The target was glutathione transferase.

Target sequence: MLTLHHLGHSQSERIVWLCEELGLDYELKRYQRRSDNRLAPPEYKALHPMGTAPVLTDGDLVLGESGAICEYLIQTHGNGRLAVKPGEPSFPDYLYWFHFANGTLQPLVLQVRYLERVDPSDKNAPLQAAKDRFNLVFSTLEKRLGEAPYLAGNELTAADIMTVFTLTTMRLFKPYDLSPWPNILAYLQRIGARPAYRRAMQKADPDLTPVLGAVPK

Starting minibinder sequence: GLGAEDLRTPAGFAQSLEDMRQVLARNYRMLRRGALDATADELDDILRGYLEQMLPVFTPEQAAEYRAEFDRTMARLRAEYDEWARRNA

Co-folded model of the target and the binder:
Amino acid sequence: MLTLHHLGHSQSERIVWLCEELGLDYELKRYQRRSDNRLAPPEYKALHPMGTAPVLTDGDLVLGESGAICEYLIQTHGNGRLAVKPGEPSFPDYLYWFHFANGTLQPLVLQVRYLERVDPSDKNAPLQAAKDRFNLVFSTLEKRLGEAPYLAGNELTAADIMTVFTLTTMRLFKPYDLSPWPNILAYLQRIGARPAYRRAMQKADPDLTPVLGAVPK
Amino acid sequence: GLGAEDLRTPAGFAQSLEDMRQVLARNYRMLRRGALDATADELDDILRGYLEQMLPVFTPEQAAEYRAEFDRTMARLRAEYDEWARRNA
């Protein structure tokens, strides 16, 4: 039995969306964050030694890491759909953007937010350096989404699945404005129009309006 | 920063209008090439979503101008697309 353990308002929405795009037969088990501190509840943390989202179970298998789960589902249940195979022209782009999501983009958004918590002023030199890098990273993403409709090319892939959370739901908790990035904004409108994305967001967090606009609301 | 305040300056707003024209043009080129799994009506709805998400960034006067330019650009691009589609049907 394929079960996705979804922590509410978290990056595990990526995997709900992947399952919907692939049309998989899966159980969705939803967990609410603690009301006192917004952390994962004890029963979620017990699923995996790291105690973090996402977590997938498949029989005796317990698998964490969004990227690992994407690759597992694509290859074992999805017949390779939503990936680009070695030798296809788009494979280097797919590989780059798939790994860019958690290797570069999401950690940087977190770095900026944590540095702001320490000192939000213009005198916080590490924060200013992180904002310069933020602008470079977002300019790179913006340029790519001006060249192609999706990160790996003409079709949605797991590279997009990995990336969209950081540009959307994450902004409710780590706010930043996308108004400087028109290609990213148009991309998010294209994502939001996908029936599978809409189903995934409704199933995962029915109380949440997808954050597809310039302002994080 | 690169927030909404930068886009409200005369130069920032002019760039936003040009960026919008390019977004619309790029998406219609993608549709023509078969790179989008969408009808022209569906694309128009998507791009109107883009418009609606941008309007709060601007002053009311700027938002009115932005919408007017959006409407003119969309009408032109849609007409060009419809003509292309008829010739290539």
């Amino acid at each position: 039995m394929l079960t996705l353990h979804h922590l509410g308002h978290s990056q595990s929405e990526r995997i709900v969306w992947l399952c919907e795009e692939l049309g998989l037969d899966y159980e969705l088990k939803r967990y609410q964050r603690r009301s006192d501190n917004r952390l994962a509840p004890p029963e979620y943390k017990a699923l995996h030694p790291m105690g973090t989202a996402p977590v997938l179970t498949d029989g005796d298998l317990v698998l964490g890491e969004s990227g690992a789960i994407c690759e597992y589902l694509i290859q074992t249940h999805g017949n390779g759909r939503l990936a680009v195979k070695p030798g296809e022209p788009s494979f280097p782009d797919y590989l780059y953007w798939f790994h860019f999501a958690n290797g570069t983009l999401q950690p940087l958004v977190l770095q900026v937010r944590y540095l702001e918590r320490v000192d939000p002023s213009d005198k916080n030199a590490p924060l200013q350096a992180a904002k310069d890098r933020f602008n470079l990273v977002f300019s790179t993403l913006e340029k790519r989404l001006g060249e192609a409709p999706y990160l790996a090319g003409n079709e949605l892939t797991a590279a997009d699945i990995m990336t969209v959370f950081t540009l959307t739901t994450m902004r409710l908790f780590k706010p930043y404005d996308l108004s400087p990035w028109p290609n990213i904004l148009a991309y998010l409108q294209r994502i939001g129009a996908r029936p599978a994305y809409r189903r995934a967001m409704q199933k995962a967090d029915p109380d949440l309006t997808p954050v597809l606009g310039a302002v994080p609301k | 920063g690169l927030g909404a305040e930068d886009l409200r300056t005369p130069a920032g707003f002019a760039q936003s209008l040009e960026d919008m024209r390019q977004v619309l043009a790029r998406n219609y080129r993608m549709l023509r090439r078969g790179a989008l799994d969408a009808t022209a009506d569906e694309l128009d709805d998507i791009l109107r979503g883009y418009l609606e998400q941008m309007l709060p960034v601007f002053t009311p006067e700027q938002a009115a101008e932005y919408r007017a330019e959006f409407d003119r650009t969309m009408a032109r691009l849609r007409a060009e697309y419809d003509e292309w589609a008829r010739r290539n049907a």

All structures and outcomes were computed rather than measured, with binding judged by how a structure prediction model scored the interface.

## Variant 1: A35Q

The binder swap A35Q was predicted to bind better than the starting design, and this variant became the reference. Ala35, in a binder loop, had rested against target Asn154. Glutamine kept that contact and added a hydrogen bond to the same residue, which a methyl side chain could not offer. Neighbouring binder Leu36 also gained a contact with target Arg190, so either addition may have contributed.

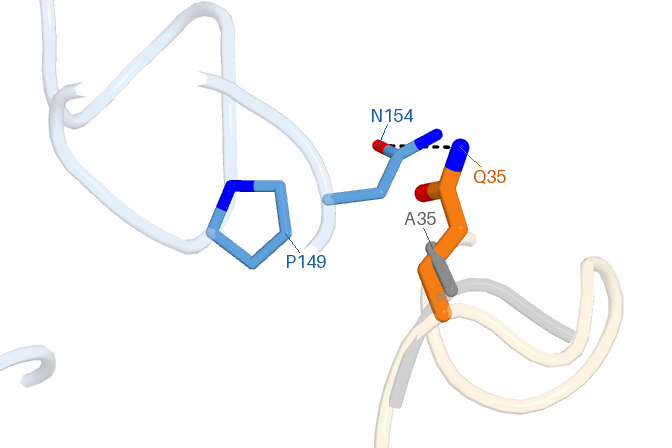
The A35Q swap near target Pro149 and Asn154, with the old side chain in gray, the new one in orange and target residues in blue. Dashes in these pictures mark polar contacts in a single prediction; the text counts only contacts that most of the models share.

## Variant 2: Y50R and V57L

Together, Y50R and V57L were far inferior by the score, and neither was kept. In the reference, Tyr50 on binder helix 3 lay across target Pro182, Leu185 and Ala186, while binder Val57 met target Ser179. The variant could not be placed reliably, leaving its contacts unknown. A charged arginine plausibly suited the nonpolar helical patch poorly, although its effect was not separated from that of V57L.

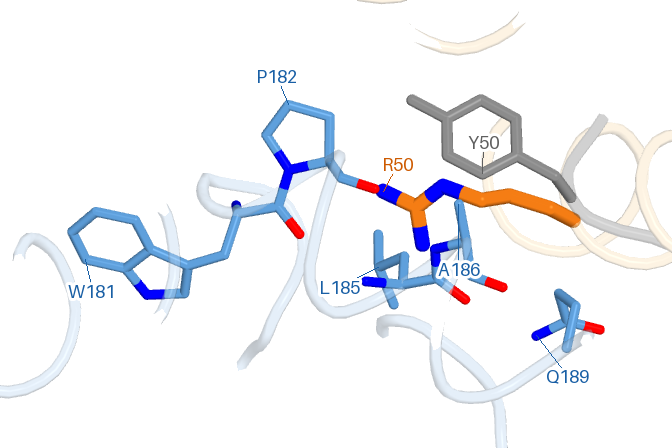
Y50R laid onto the earlier design's pose, near target Pro182, Leu185 and Ala186.

## Variant 3: Y50M

With Y50M alone, predicted binding was much worse, so the reference stood. Methionine retained the contact with target Ala186 but lost those that tyrosine had made with Pro182 and Leu185. Nonpolar character thus seemed insufficient here, probably because a slim, flexible chain covered less of the patch than a broad aromatic ring.

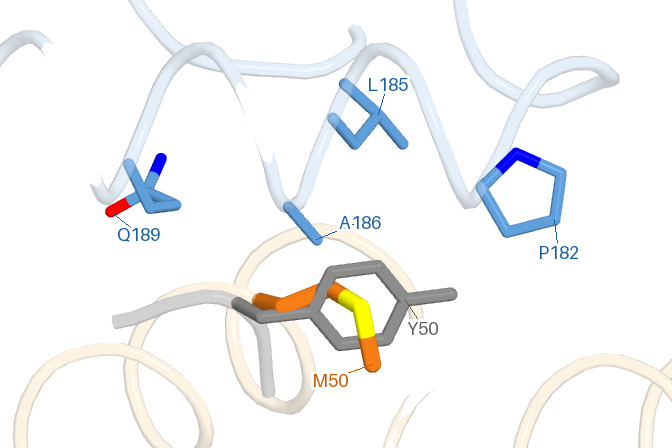
Y50M beside target Pro182, Leu185, Ala186 and Gln189.

## Variant 4: V23Y and Y50M

The pairing of V23Y with Y50M scored far below the reference and was set aside. Val23 on binder helix 2 and Tyr50 on helix 3 had both touched target Pro182, and no dependable arrangement was predicted once they were replaced. Because Y50M had already caused a large drop by itself, this variant revealed little about tyrosine at position 23.

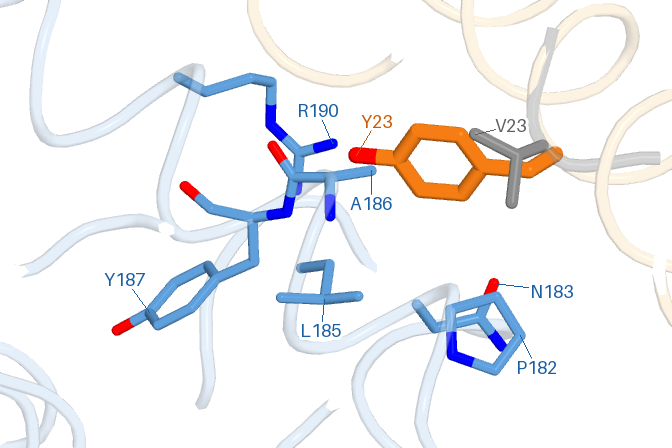
V23Y superimposed on the earlier design's pose, near target Pro182, Asn183 and Ala186.

## Variant 5: R26T and N27Y

The variant carrying R26T and N27Y was predicted to bind far worse and was discarded. On binder helix 2, Arg26 had formed hydrogen bonds with the backbone of target Gly146 and with Asn183, while binder Asn27 had formed one with target Arg190. The variant's position on the target was uncertain. Threonine's short reach or tyrosine's bulk could have disrupted these polar links, but neither swap was tested alone.

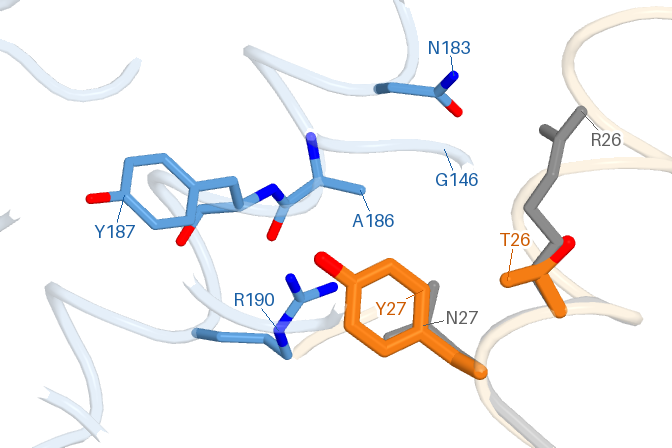
R26T and N27Y laid onto the earlier design's pose, near target Gly146, Asn183 and Arg190.

## Variant 6: M30A and Y50I

Combining M30A with Y50I gave a design markedly inferior by the score, leaving the reference unchanged. Met30 on binder helix 2 had leaned on target Pro149, and binder Tyr50 had covered the patch around target Leu185. Both swaps shrank a side chain, presumably removing packing surface at separate sites, but the modelled complex was too uncertain to confirm this.

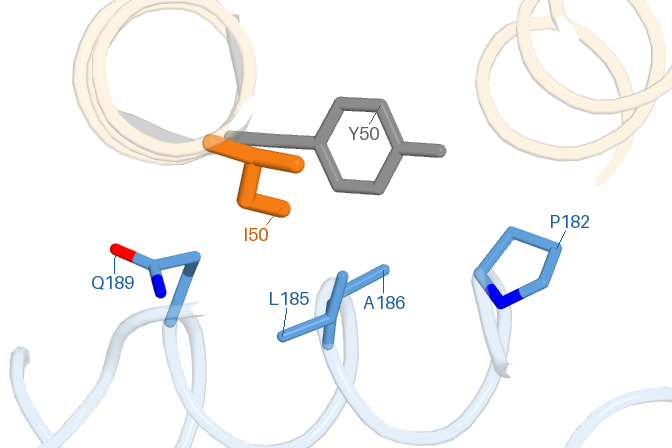
Y50I overlaid on the earlier design's pose, with target Pro182, Leu185, Ala186 and Gln189.

## Variant 7: Y50L and Q53H

Predicted binding fell sharply with Y50L and Q53H, both on binder helix 3, and the pair was dropped. Leucine reached target Leu185 but, unlike tyrosine, missed Pro182 and Ala186. Histidine touched target Gly213, as glutamine had. The reduced coverage at position 50 echoed Y50M and was the likelier cause, though a cost from Q53H could not be excluded.

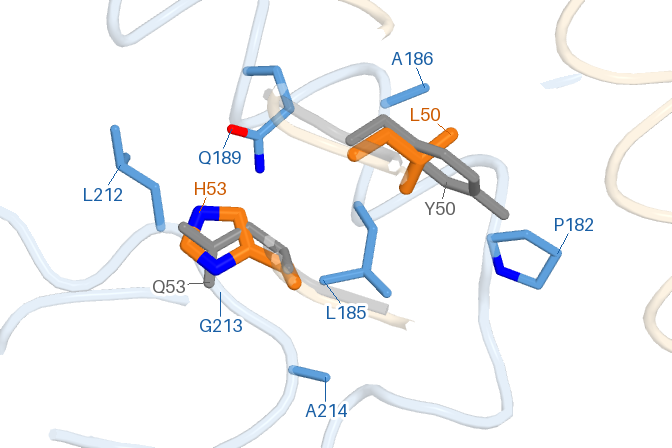
Y50L and Q53H with target Pro182, Leu185, Ala186, Gly213 and Ala214.

## Variant 8: D19K and M30E

The swaps D19K and M30E together were greatly inferior by the score and were not retained. On binder helix 2, Asp19 had contacted target Pro182 and Met30 had contacted target Pro149. No trustworthy placement emerged for the variant. One swap reversed a charge, and the other introduced a carboxylate where a nonpolar chain had met a proline ring, so either could have been unfavorable.

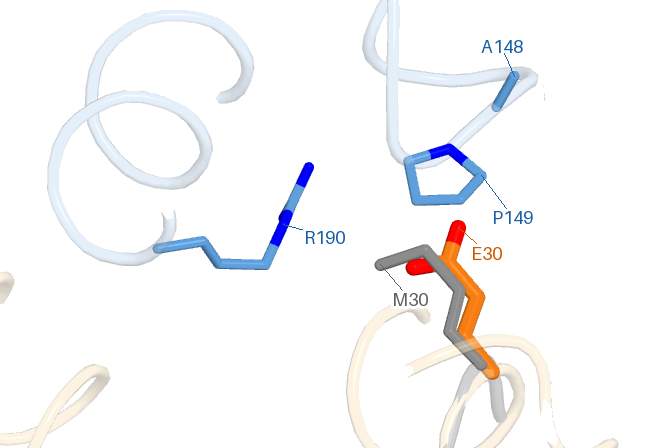
M30E laid onto the earlier design's pose, near target Ala148, Pro149 and Arg190.

## Variant 9: L36E

The single swap L36E was predicted to bind much worse, and leucine stayed. In the binder loop, Leu36 had lain against target Arg190. Although glutamate might seem a natural partner for arginine, the variant could not be positioned with confidence. The site may have depended on nonpolar packing against the arginine side chain more than on complementing its charge.

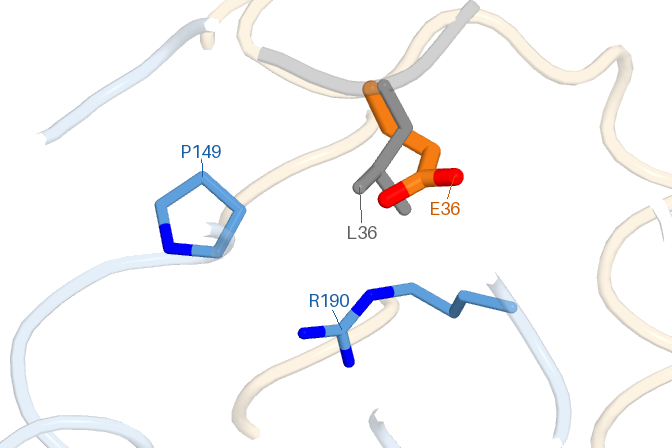
L36E superimposed on the earlier design's pose, beside target Pro149 and Arg190.

## Variant 10: R26A and L36V

A design with R26A and L36V was far inferior by the score and did not replace the reference. Binder Ala26 lost arginine's hydrogen bonds to target Gly146 and Asn183 and only grazed Gly146. Binder Val36 gave up leucine's contact with target Arg190 and scarcely reached Pro149. New contacts appeared from binder Val23 to target Asn183 and from binder Met30 to target Gly146 and Glu147, but apparently did not compensate for the shortened side chains.

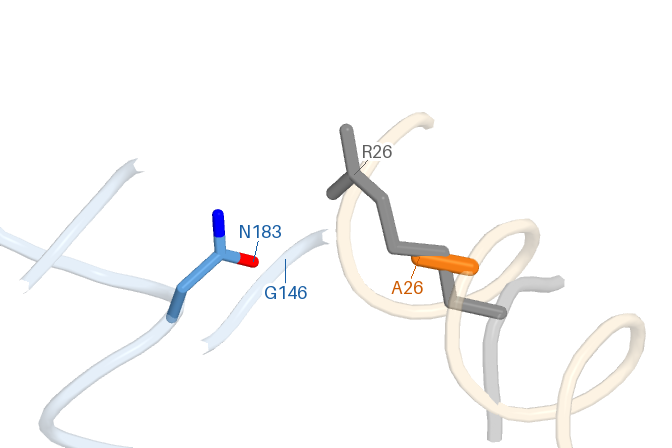
R26A beside target Gly146 and Asn183.

## Variant 11: L7I

L7I left predicted binding essentially unchanged, and the reference kept leucine. Either isomer on binder helix 1 sat against target Ser179, suggesting that this contact tolerated a change in branching. Binder Met54 gained contacts with target Ser179 and Leu185, without an evident benefit.

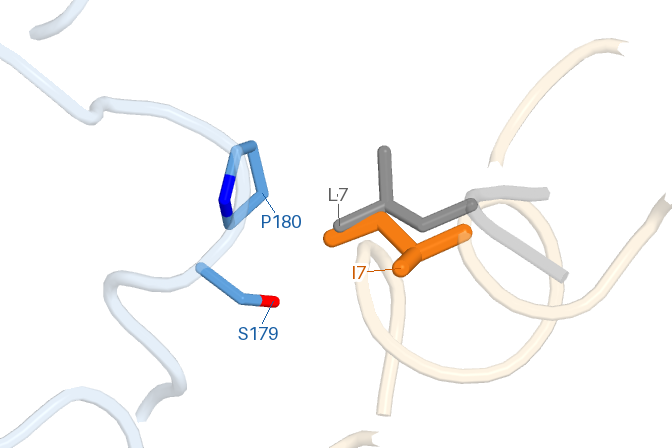
L7I near target Ser179 and Pro180.

## Variant 12: M30W and V57S

M30W combined with V57S was superior by the score, and both swaps joined A35Q in the new reference. Where binder Met30 had touched only target Pro149, tryptophan spanned Gly146, Ala148, Pro149 and Arg190. Binder Ser57 kept only a faint trace of valine's contact with target Ser179, while binder Met54 gained a contact with target Leu185. The large indole ring, bridging the target's loop and adjacent helices, was the more plausible source of the gain, although the swaps were not separated.

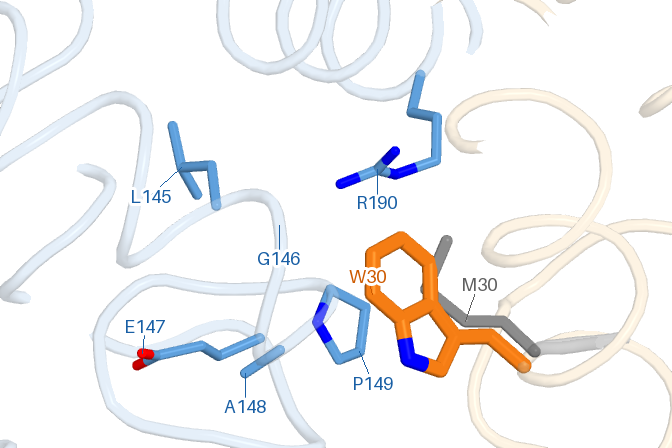
M30W among target Gly146, Ala148, Pro149 and Arg190.

## Variant 13: L36H

Against the updated reference, L36H was predicted to bind far worse and was rejected. Histidine in the binder loop still met target Arg190, as leucine had, so the contacts did not explain the drop. Taken with L36E, the result suggested a preference for a nonpolar side chain at this position.

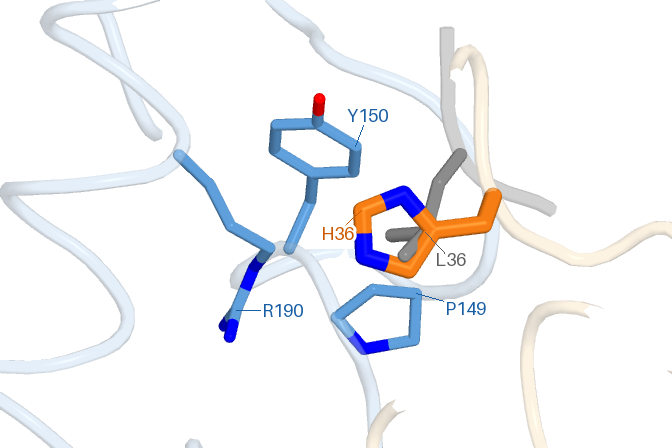
L36H with target Pro149, Tyr150 and Arg190.

## Variant 14: R26N and S57V

With R26N and S57V, the design was predicted to bind better and became the reference. Binder Asn26 preserved the hydrogen bond to the backbone of target Gly146, while giving up arginine's packing there and its bond to Asn183. The return of binder Val57 restored the contact with target Ser179, and binder Val23 now also reached target Asn183. A compact amide therefore seemed adequate at position 26, but the gain could have come from either swap or both.

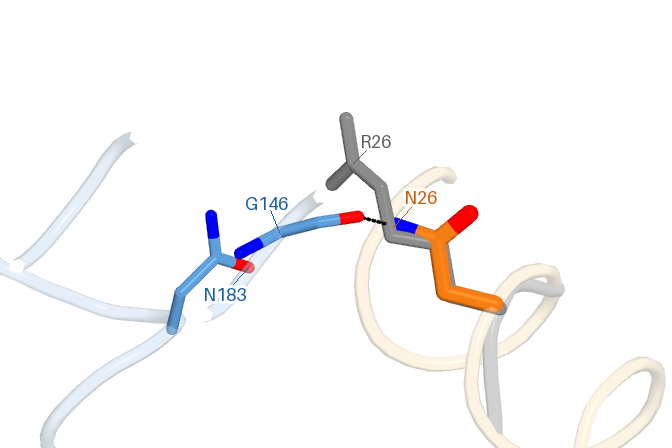
R26N beside target Gly146 and Asn183.

## Variant 15: W30M and I46L

The pair W30M and I46L was much inferior by the score, so the reference held. Binder Met30 lay along target residues Gly146 to Pro149 but lacked tryptophan's contact with Arg190. On binder helix 3, Leu46 kept isoleucine's contacts with target Gln189 and Arg190 but lost Ala193.

Elsewhere, binder Leu36 shifted from target Arg190 to Pro149, and binder Asn26 and Gln53 lost their hydrogen bonds to the target backbone at Gly146 and Ala214, respectively. These changes suggested a wider loosening of the fit that could not be assigned to one swap.

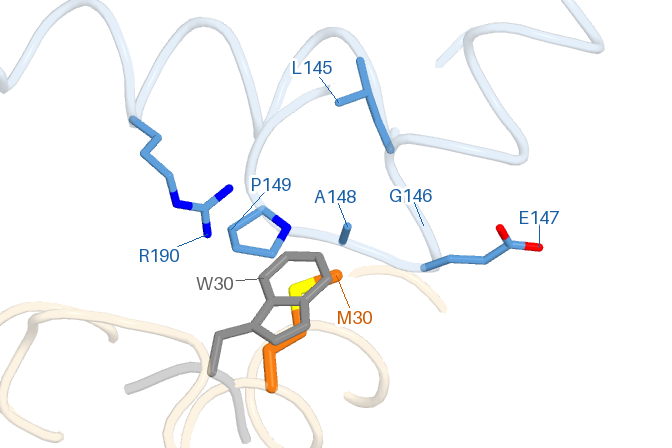
W30M near target Gly146, Glu147, Ala148, Pro149 and Arg190.

## Variant 16: D37P

D37P made predicted binding far worse and was not adopted. Asp37, in the binder loop, had only brushed target Tyr150 and Arg194, and proline made no consistent contact. So small a change in contacts hardly explained the result. Proline may have distorted the loop carrying Gln35 and Leu36, or the loss of a negative charge near target Arg194 may have mattered.

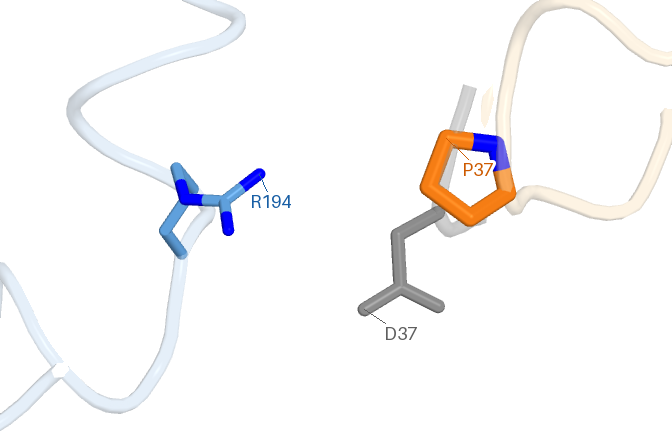
D37P near target Arg194.

## Final design and target preferences

The best design overall was variant 14, which differed from the start by R26N, M30W and A35Q, with position 57 back at valine. It was far superior to the starting design by the score, and its interface was predicted with confidence.

Final minibinder sequence: GLGAEDLRTPAGFAQSLEDMRQVLANNYRWLRRGQLDATADELDDILRGYLEQMLPVFTPEQAAEYRAEFDRTMARLRAEYDEWARRNA

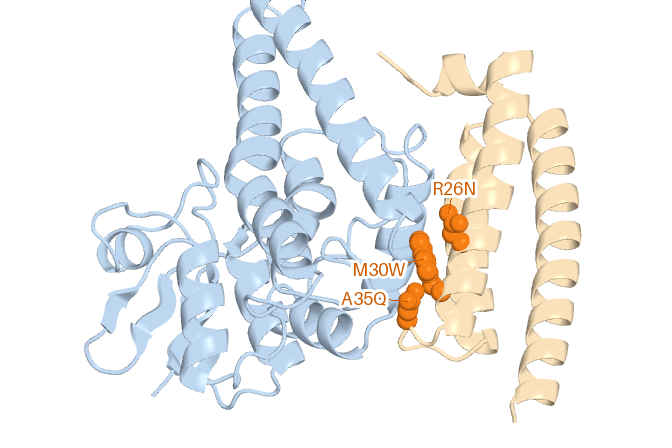
The whole final complex, with the target in pale blue, the binder in pale orange and the side chains that differ from the start as orange spheres.

The predictions favored a binder with broad aromatic side chains at two sites: Tyr50 over target Pro182, Leu185 and Ala186, and Trp30 between target Gly146, Ala148, Pro149 and Arg190. The evidence was firmer for Tyr50, since position 30 was never changed alone. Around target Arg190, the preferred design placed nonpolar Leu36 and Ile46 alongside a hydrogen bond from Asn27. Other binder amides supplied further hydrogen bonds, from Gln35 to target Asn154 and from Asn26 and Gln53 to the target backbone. Aliphatic binder residues filled out the interface, with Val23 at target Pro182 and with Leu7 and Val57 at target Ser179, and isoleucine was tolerated at position 7.

The single swaps most clearly disfavored by the predictions were methionine at binder position 50, glutamate or histidine at 36, and proline at 37. Paired swaps argued more tentatively against other nonaromatic residues at 50, small or acidic residues at 30, and alanine or threonine at 26.